# Side-chain replacements in a minibinder against a deazaflavin-dependent oxidoreductase

The target was a nitroreductase family deazaflavin-dependent oxidoreductase from Actinomycetes.

Target sequence: MKVIERPAPPTGVLRWLARLPIHLFRARLGWMFGTRVMLLTHTGRVSGRERRVVIEIVNHDDLRSGHIICCSGFGEKADWYKNVLRTPEVTVQVGTRAMRATATPLSADEGAEAMARYAERHPRAARKLARVMGFEVDGSESDFRAVGRERPFVRFTARA

Starting binder sequence: GDDDEAAAAVGDAAFLAFMDFVEAAMDEDDDAFKSAFEELKSKIVVAYRFLLNKGSERGRRKAIAYFLFFLLISIVYSIVARRRRRRRQ

All structures here were computed, and every statement about binding rests on a prediction rather than a measurement.

## 1. Ala14Val

Ala14, in the binder's first helix, only grazed the target's Met32 before it was replaced with valine. Predicted binding was stronger, and this variant became the reference, the design against which the next was compared. Val14 packed against the target's Phe33, so the branched side chain probably reached hydrophobic surface that a methyl group could not. The binder's Asp12 lost its hydrogen bond to the backbone of target Arg36.

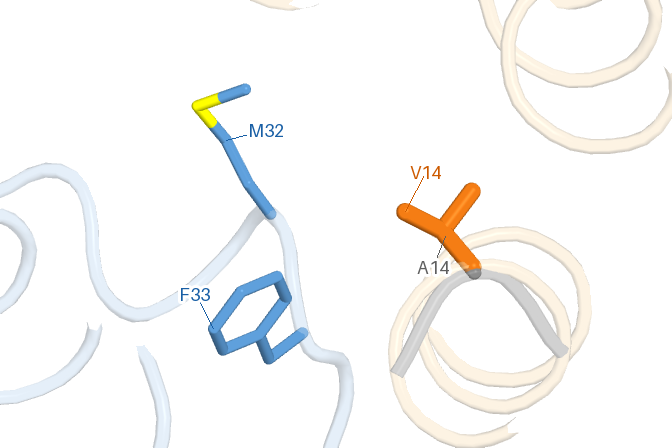
Ala14Val beside the target's Met32 and Phe33, with the old side chain in gray, the new one in orange and target residues in blue. These views use one predicted model apiece and draw its polar contacts as dashes; the text goes by what most predictions agree on, which may be fewer bonds.

## 2. Tyr66Glu and Leu72Tyr

Both replacements were in the binder's third helix. Tyr66 lay against the target's Trp31 and Met32 and hydrogen-bonded to the Met32 backbone, while Leu72 touched Trp16 and Leu20.

The variant ranked lower. Glu66 kept only the Met32 packing and Tyr72 only Leu20, and the salt bridge from binder Glu5 to target Arg64 disappeared. A carboxylate is a poor cover for nonpolar surface, and tyrosine may have fitted the leucine's space badly, but their effects could not be separated.

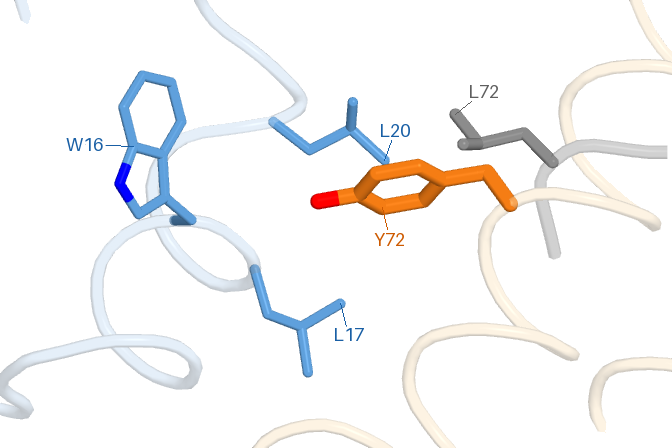
Leu72Tyr with the target's Trp16, Leu17 and Leu20.

## 3. Gly11Gln and Asp12Thr

In the first helix, Gly11 made glancing contact with the target's Met32, Phe33 and Gly34. Its neighbour Asp12 hydrogen-bonded to the backbone of target Thr35 and rested on Arg36.

The modelled interaction got weaker. Gln11 packed on Met32 and Gly34, and Thr12 hydrogen-bonded to Arg36, but the Thr35 bond and the Glu5 salt bridge were gone. The new contacts may have been poor compensation for that hold on the target's loop.

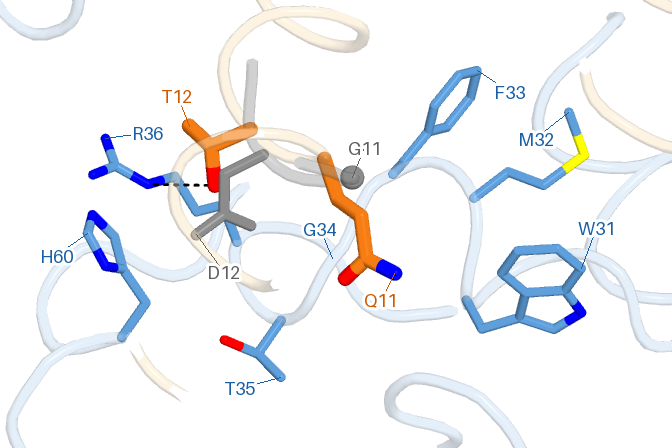
Gly11Gln and Asp12Thr near target residues Trp31 through Arg36 and His60.

## 4. Leu72Asp

The binder's Leu72, which sat against the target's Trp16 and Leu20, was replaced alone, and predicted binding was weaker. Asp72 touched Trp16 but no longer Leu20. Binder Val76 picked up Trp16, while the Glu5 salt bridge was lost. A short, charged side chain probably left this hydrophobic patch less covered and paid a penalty for shedding water.

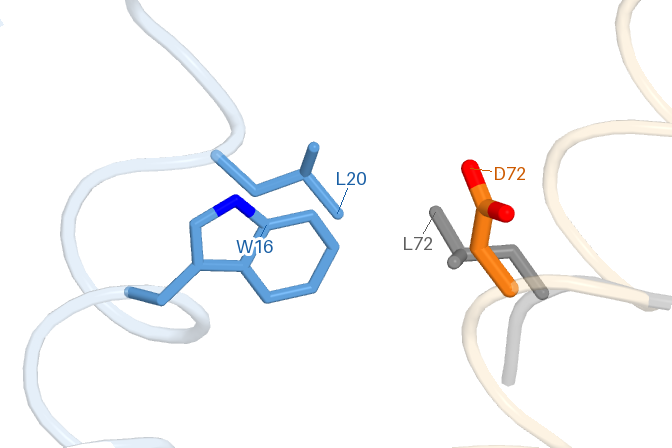
Leu72Asp with the target's Trp16 and Leu20.

## 5. Phe15Leu and Phe18Val

Two aromatic residues in the first helix became aliphatic. Phe15 had packed on the target's Phe33, Arg36 and Val37, and Phe18 on Leu17, Leu20, Pro21 and Phe33.

This variant ranked far lower. Leu15 retained the same partners, whereas Val18 merely brushed Phe33. Lost packing at position 18 was the most visible explanation, although the replacement at 15 and another loss of the Glu5 salt bridge may have contributed.

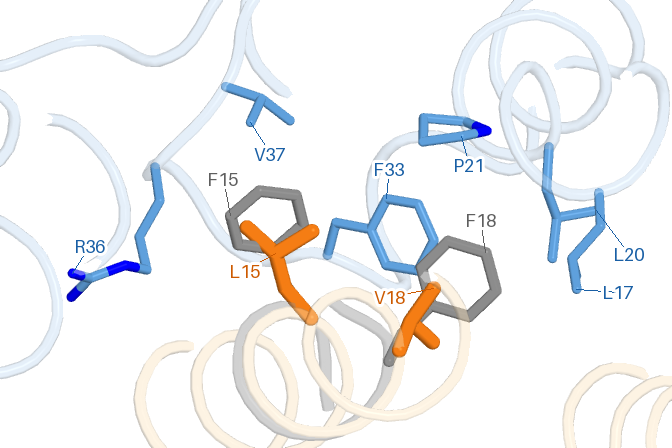
Phe15Leu and Phe18Val among the target's Leu17, Leu20, Pro21, Phe33, Arg36 and Val37.

## 6. Gly11Tyr and Ala25Trp

Large rings went into two small first-helix positions: Gly11, just touching the target's Met32 to Gly34, and Ala25, just touching its Leu14. Predicted binding was much weaker.

Tyr11 met Trp31 and Gly34, and Trp25 met Val13, Leu14 and Leu17. However, binder Val22 and Val76 both lost target Leu17, and binder Met26 lost Pro10. The added bulk seems to have displaced existing packing, though neither ring was tested alone.

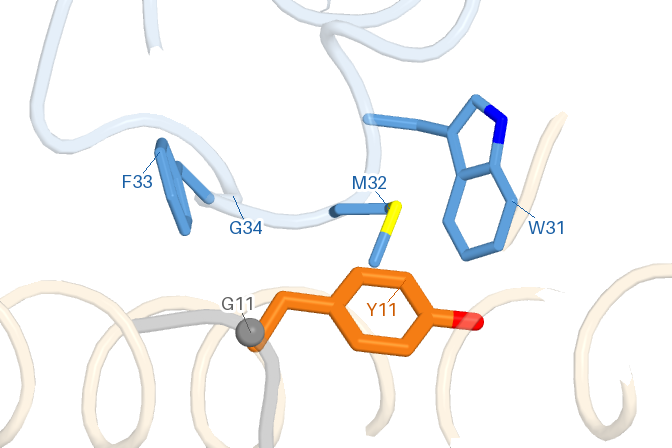
Gly11Tyr beside the target's Trp31, Met32, Phe33 and Gly34.

## 7. Phe15Pro and Val22Leu

The binder's Phe15 contacted the target's Phe33, Arg36 and Val37, while Val22, two turns along the helix, contacted Leu17 and Ala18. With both replaced, the modelled interaction got much weaker.

Leu22 kept the valine's partners, but Pro15 lost Val37. Nearby, binder Val14 lost Phe33 and Phe18 lost Leu20, and the Glu5 bridge broke. Proline cannot donate a helical backbone hydrogen bond, so local distortion was a plausible, unproven cause.

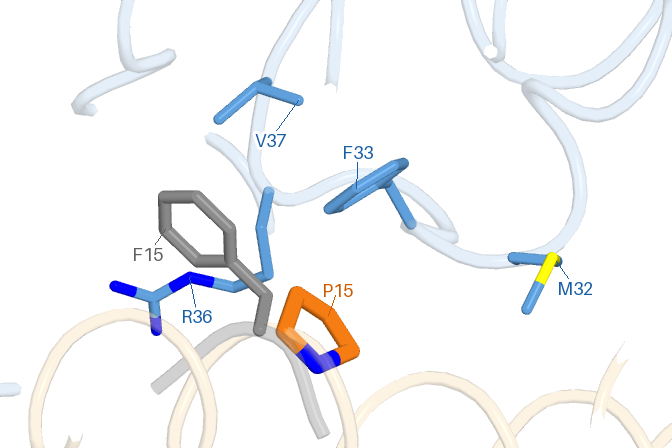
Phe15Pro with the target's Met32, Phe33, Arg36 and Val37.

## 8. Phe15Tyr and Leu16Ser

Here the binder's Phe15, on the target's Phe33, Arg36 and Val37, gained a hydroxyl, and Leu16, which leaned on Arg36, became serine. The variant ranked higher and was carried forward as the reference.

Tyr15 preserved the ring's packing and added a hydrogen bond to target Glu56, while Ser16 hydrogen-bonded to Arg36. A salt bridge from binder Glu23 to target Arg131 was lost. Hydroxyls apparently suited this charged border of the hydrophobic surface, though the gain could be credited only to the pair.

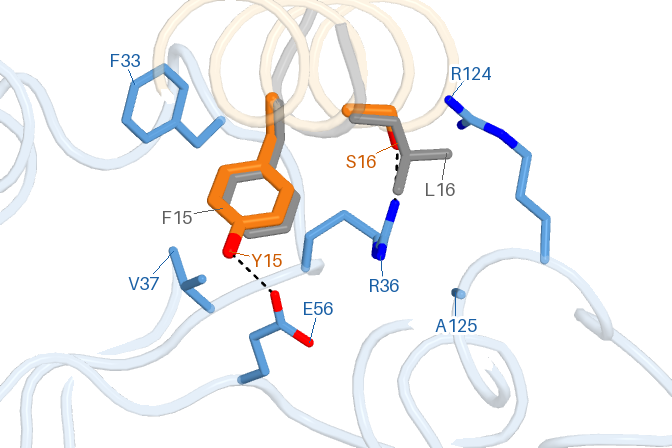
Phe15Tyr and Leu16Ser with the target's Phe33, Arg36, Val37, Glu56, Arg124 and Ala125.

## 9. Tyr66Gln

Glutamine replaced the binder's Tyr66, which covered the target's Trp31 and Met32 and bonded to the Met32 backbone. Predicted binding was weaker. Gln66 touched only Trp31, and a new contact between binder Leu51 and Trp31 did not make up the difference. As with glutamate earlier, a flexible polar side chain seemed unable to supply both the ring's packing and its well-placed hydroxyl.

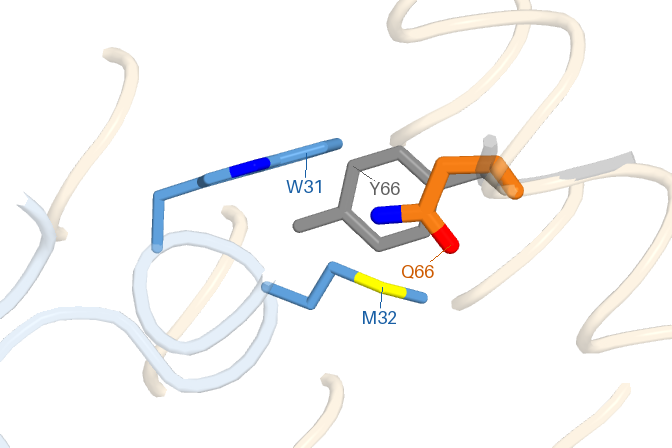
Tyr66Gln against the target's Trp31 and Met32.

## 10. Phe69Leu

Phe69, in the third helix, packed on the target's Leu20, Met32 and Phe33. With leucine there, the design ranked about the same, and the reference was retained. Leu69 kept only Met32, so the contacts did not explain the result. The ring was perhaps less important than its position suggested.

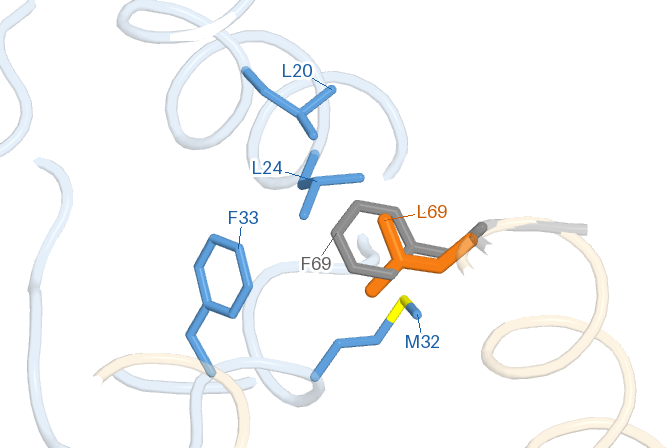
Phe69Leu among the target's Leu20, Leu24, Met32 and Phe33.

## 11. Asp12Arg and Leu51Met

The binder's Asp12 bonded to the backbone of target Thr35 and lay on Arg36, while Leu51, in the second helix, skimmed Trp31. The modelled interaction got weaker with these two replacements.

Arg12 packed on Gly34, Arg36 and His60 and hydrogen-bonded to Thr35, though no longer to its backbone. Met51 made no lasting target contact. A positive charge beside Arg36 may have been unfavorable, but it was not tested separately.

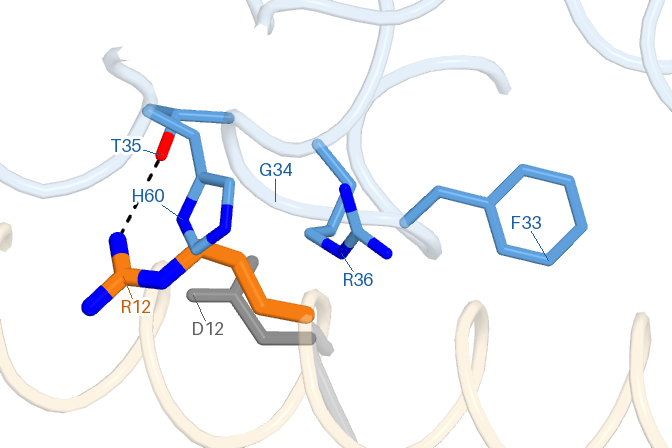
Asp12Arg near the target's Phe33, Gly34, Thr35, Arg36 and His60.

## 12. Glu5His and Phe18Glu

Near the start of the first helix, Glu5 formed a salt bridge with the target's Arg64, and further along Phe18 nestled among Leu17, Leu20, Pro21 and Phe33. The double variant ranked lower.

His5 had no stable partner, Glu18 kept only Leu17 and Phe33, and binder Val76 came off Leu17. Removing an ion pair and putting a charge among nonpolar residues could each have been costly.

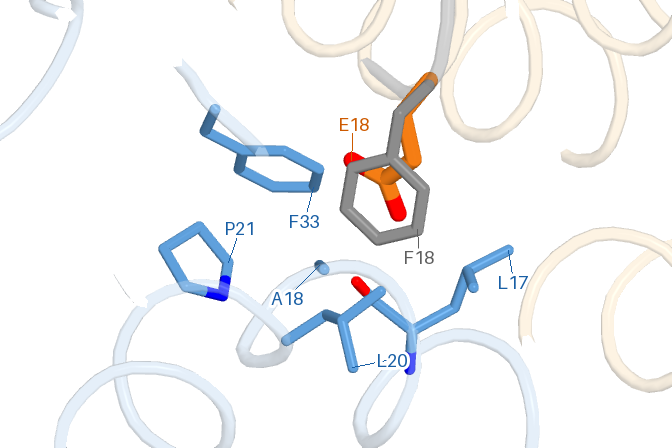
Phe18Glu with the target's Leu17, Ala18, Leu20, Pro21 and Phe33.

## 13. Gly11Thr and Lys62Glu

Gly11 lay lightly against the target's Met32 to Gly34, and Lys62, in the third helix, rested on Trp31. Predicted binding was weaker after both were replaced.

Thr11 packed on Met32 and Glu62 still touched Trp31, so the contacts offered little explanation. A negative charge may suit the tryptophan ring less well. Alternatively, position 11 may have had little room, since every variant adding a side chain there ranked lower, always alongside another replacement.

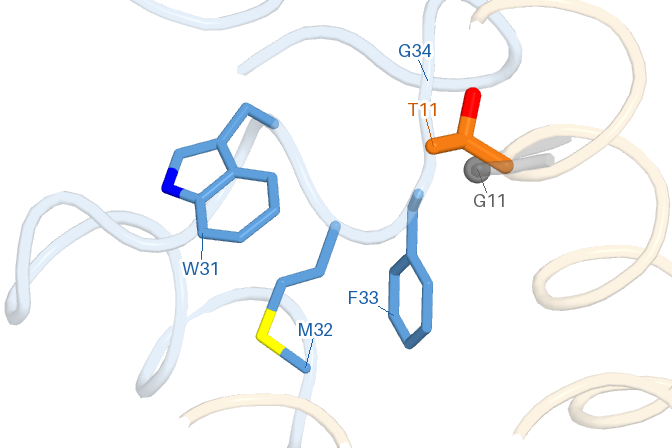
Gly11Thr next to the target's Trp31, Met32, Phe33 and Gly34.

## 14. Phe18His

Histidine took the place of the binder's Phe18, whose partners were the target's Leu17, Leu20, Pro21 and Phe33. The modelled interaction was essentially unchanged, and Phe18 stayed in the reference.

His18 lost Pro21 but kept the other packing and hydrogen-bonded to the Leu17 backbone, while binder Ala25 settled on target Leu14. Together with the valine and glutamate variants, this suggested that a flat ring mattered here, even a fairly polar one.

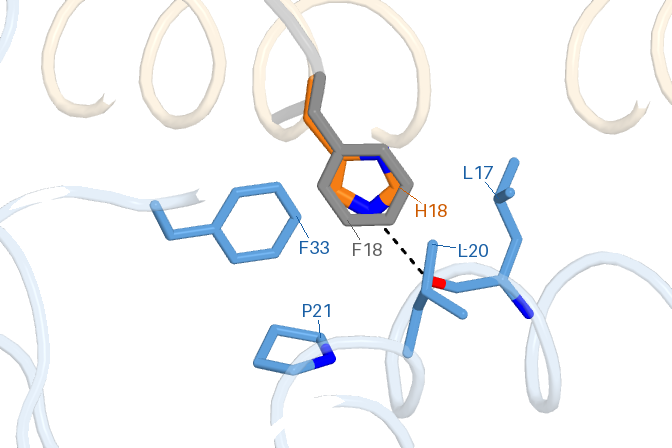
Phe18His among the target's Leu17, Leu20, Pro21 and Phe33.

## 15. Asp20Tyr and Phe69Val

Asp20, in the first helix, formed salt bridges with the target's Arg124 and Lys128, and Phe69 touched Leu20, Met32 and Phe33. Predicted binding held roughly level, so neither replacement was kept.

Tyr20 packed on Arg124, and Val69 on Leu24 and Met32. Binder Ile73 gained target Leu20, and Val76 gained Val13 and Trp16. This repacking may have offset the losses, or the salt bridges may have contributed little.

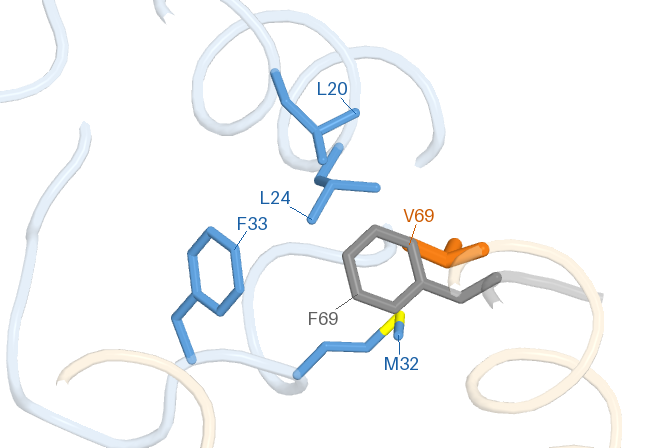
Phe69Val with the target's Leu20, Leu24, Met32 and Phe33.

## 16. Asp12Asn and Lys62Arg

Both replacements were conservative. The binder's Asp12 held the target's Thr35 backbone and touched Arg36, and Lys62 lay on Trp31. The variant ranked higher and became the reference.

Asn12 kept the aspartate's contacts and added a further hydrogen bond to Thr35, plausibly because an amide can donate as well as accept. Arg62 remained on Trp31, where its flat guanidinium group may have suited the ring. Either or both could have supplied the gain.

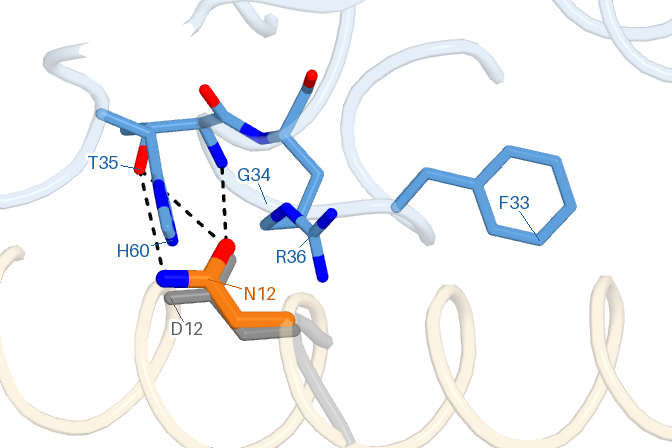
Asp12Asn beside the target's Phe33, Gly34, Thr35, Arg36 and His60.

## 17. Asp4Glu and Leu71Glu

Asp4, at the start of the first helix, paired with the target's Arg97, whereas Leu71, in the third, had no consistent target contact. The ranking barely moved, and the reference stood. Glu4 kept the salt bridge and Glu71 stayed clear of the target, which probably explained why so little changed.

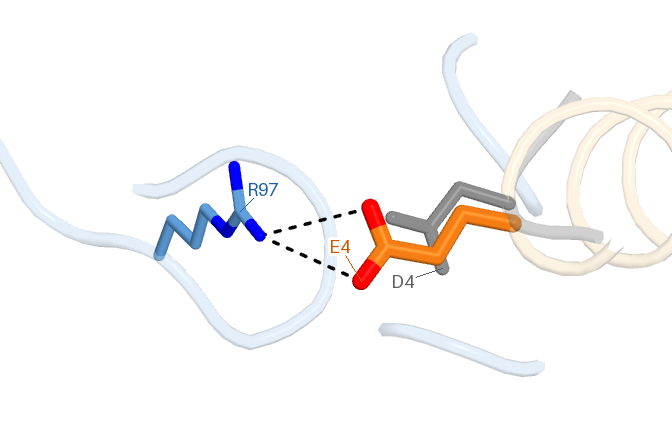
Asp4Glu with the target's Arg97.

## The final design and what this target wants

The best design was variant 16, carrying Ala14Val, Phe15Tyr, Leu16Ser, Asp12Asn and Lys62Arg. It ranked far higher than the starting binder, and its interface was predicted with confidence.

Final binder sequence: GDDDEAAAAVGNAVYSAFMDFVEAAMDEDDDAFKSAFEELKSKIVVAYRFLLNKGSERGRRRAIAYFLFFLLISIVYSIVARRRRRRRQ

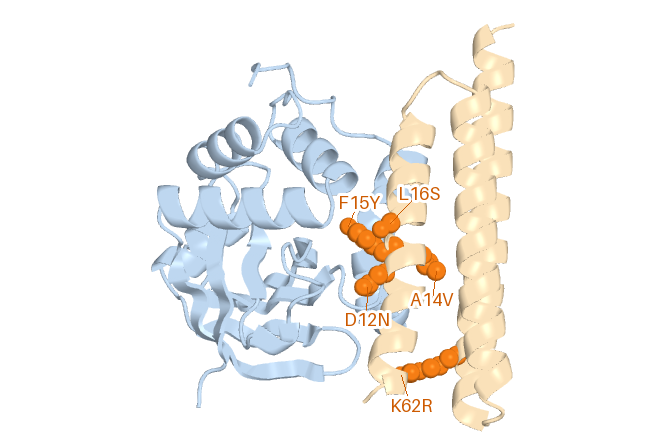
The final complex, with the target in pale blue, the binder in pale orange and side chains that differ from the start as orange spheres.

The predictions favored a binder whose first and third helices covered the target's hydrophobic surface from Trp16 to Phe33. On the binder, that meant valine at 14, a ring at 18, tyrosine at 66 and leucine at 72. Position 69 tolerated smaller hydrophobic residues. Binder Phe21, Val22, Met26, Ala65 and Val76 completed the packing, although none was tested alone.

At the polar border, the predictions favored well-placed hydrogen bonds: binder Asn12 to target Thr35, Tyr15 to Glu56 and Ser16 to Arg36, along with Arg62 lying on Trp31. These gains all came in pairs. Acidic binder residues at 4, 5, 20 and 23 faced the target's Arg97, Arg64, Arg124 and Lys128, though the bridges from 20 appeared replaceable.

The predictions argued against aspartate at 72 and glutamine at 66. With less certainty, because the replacements were paired, they also disfavored valine or glutamate at 18, proline at 15, arginine or threonine at 12, glutamate at 62, and added bulk at 11 and 25.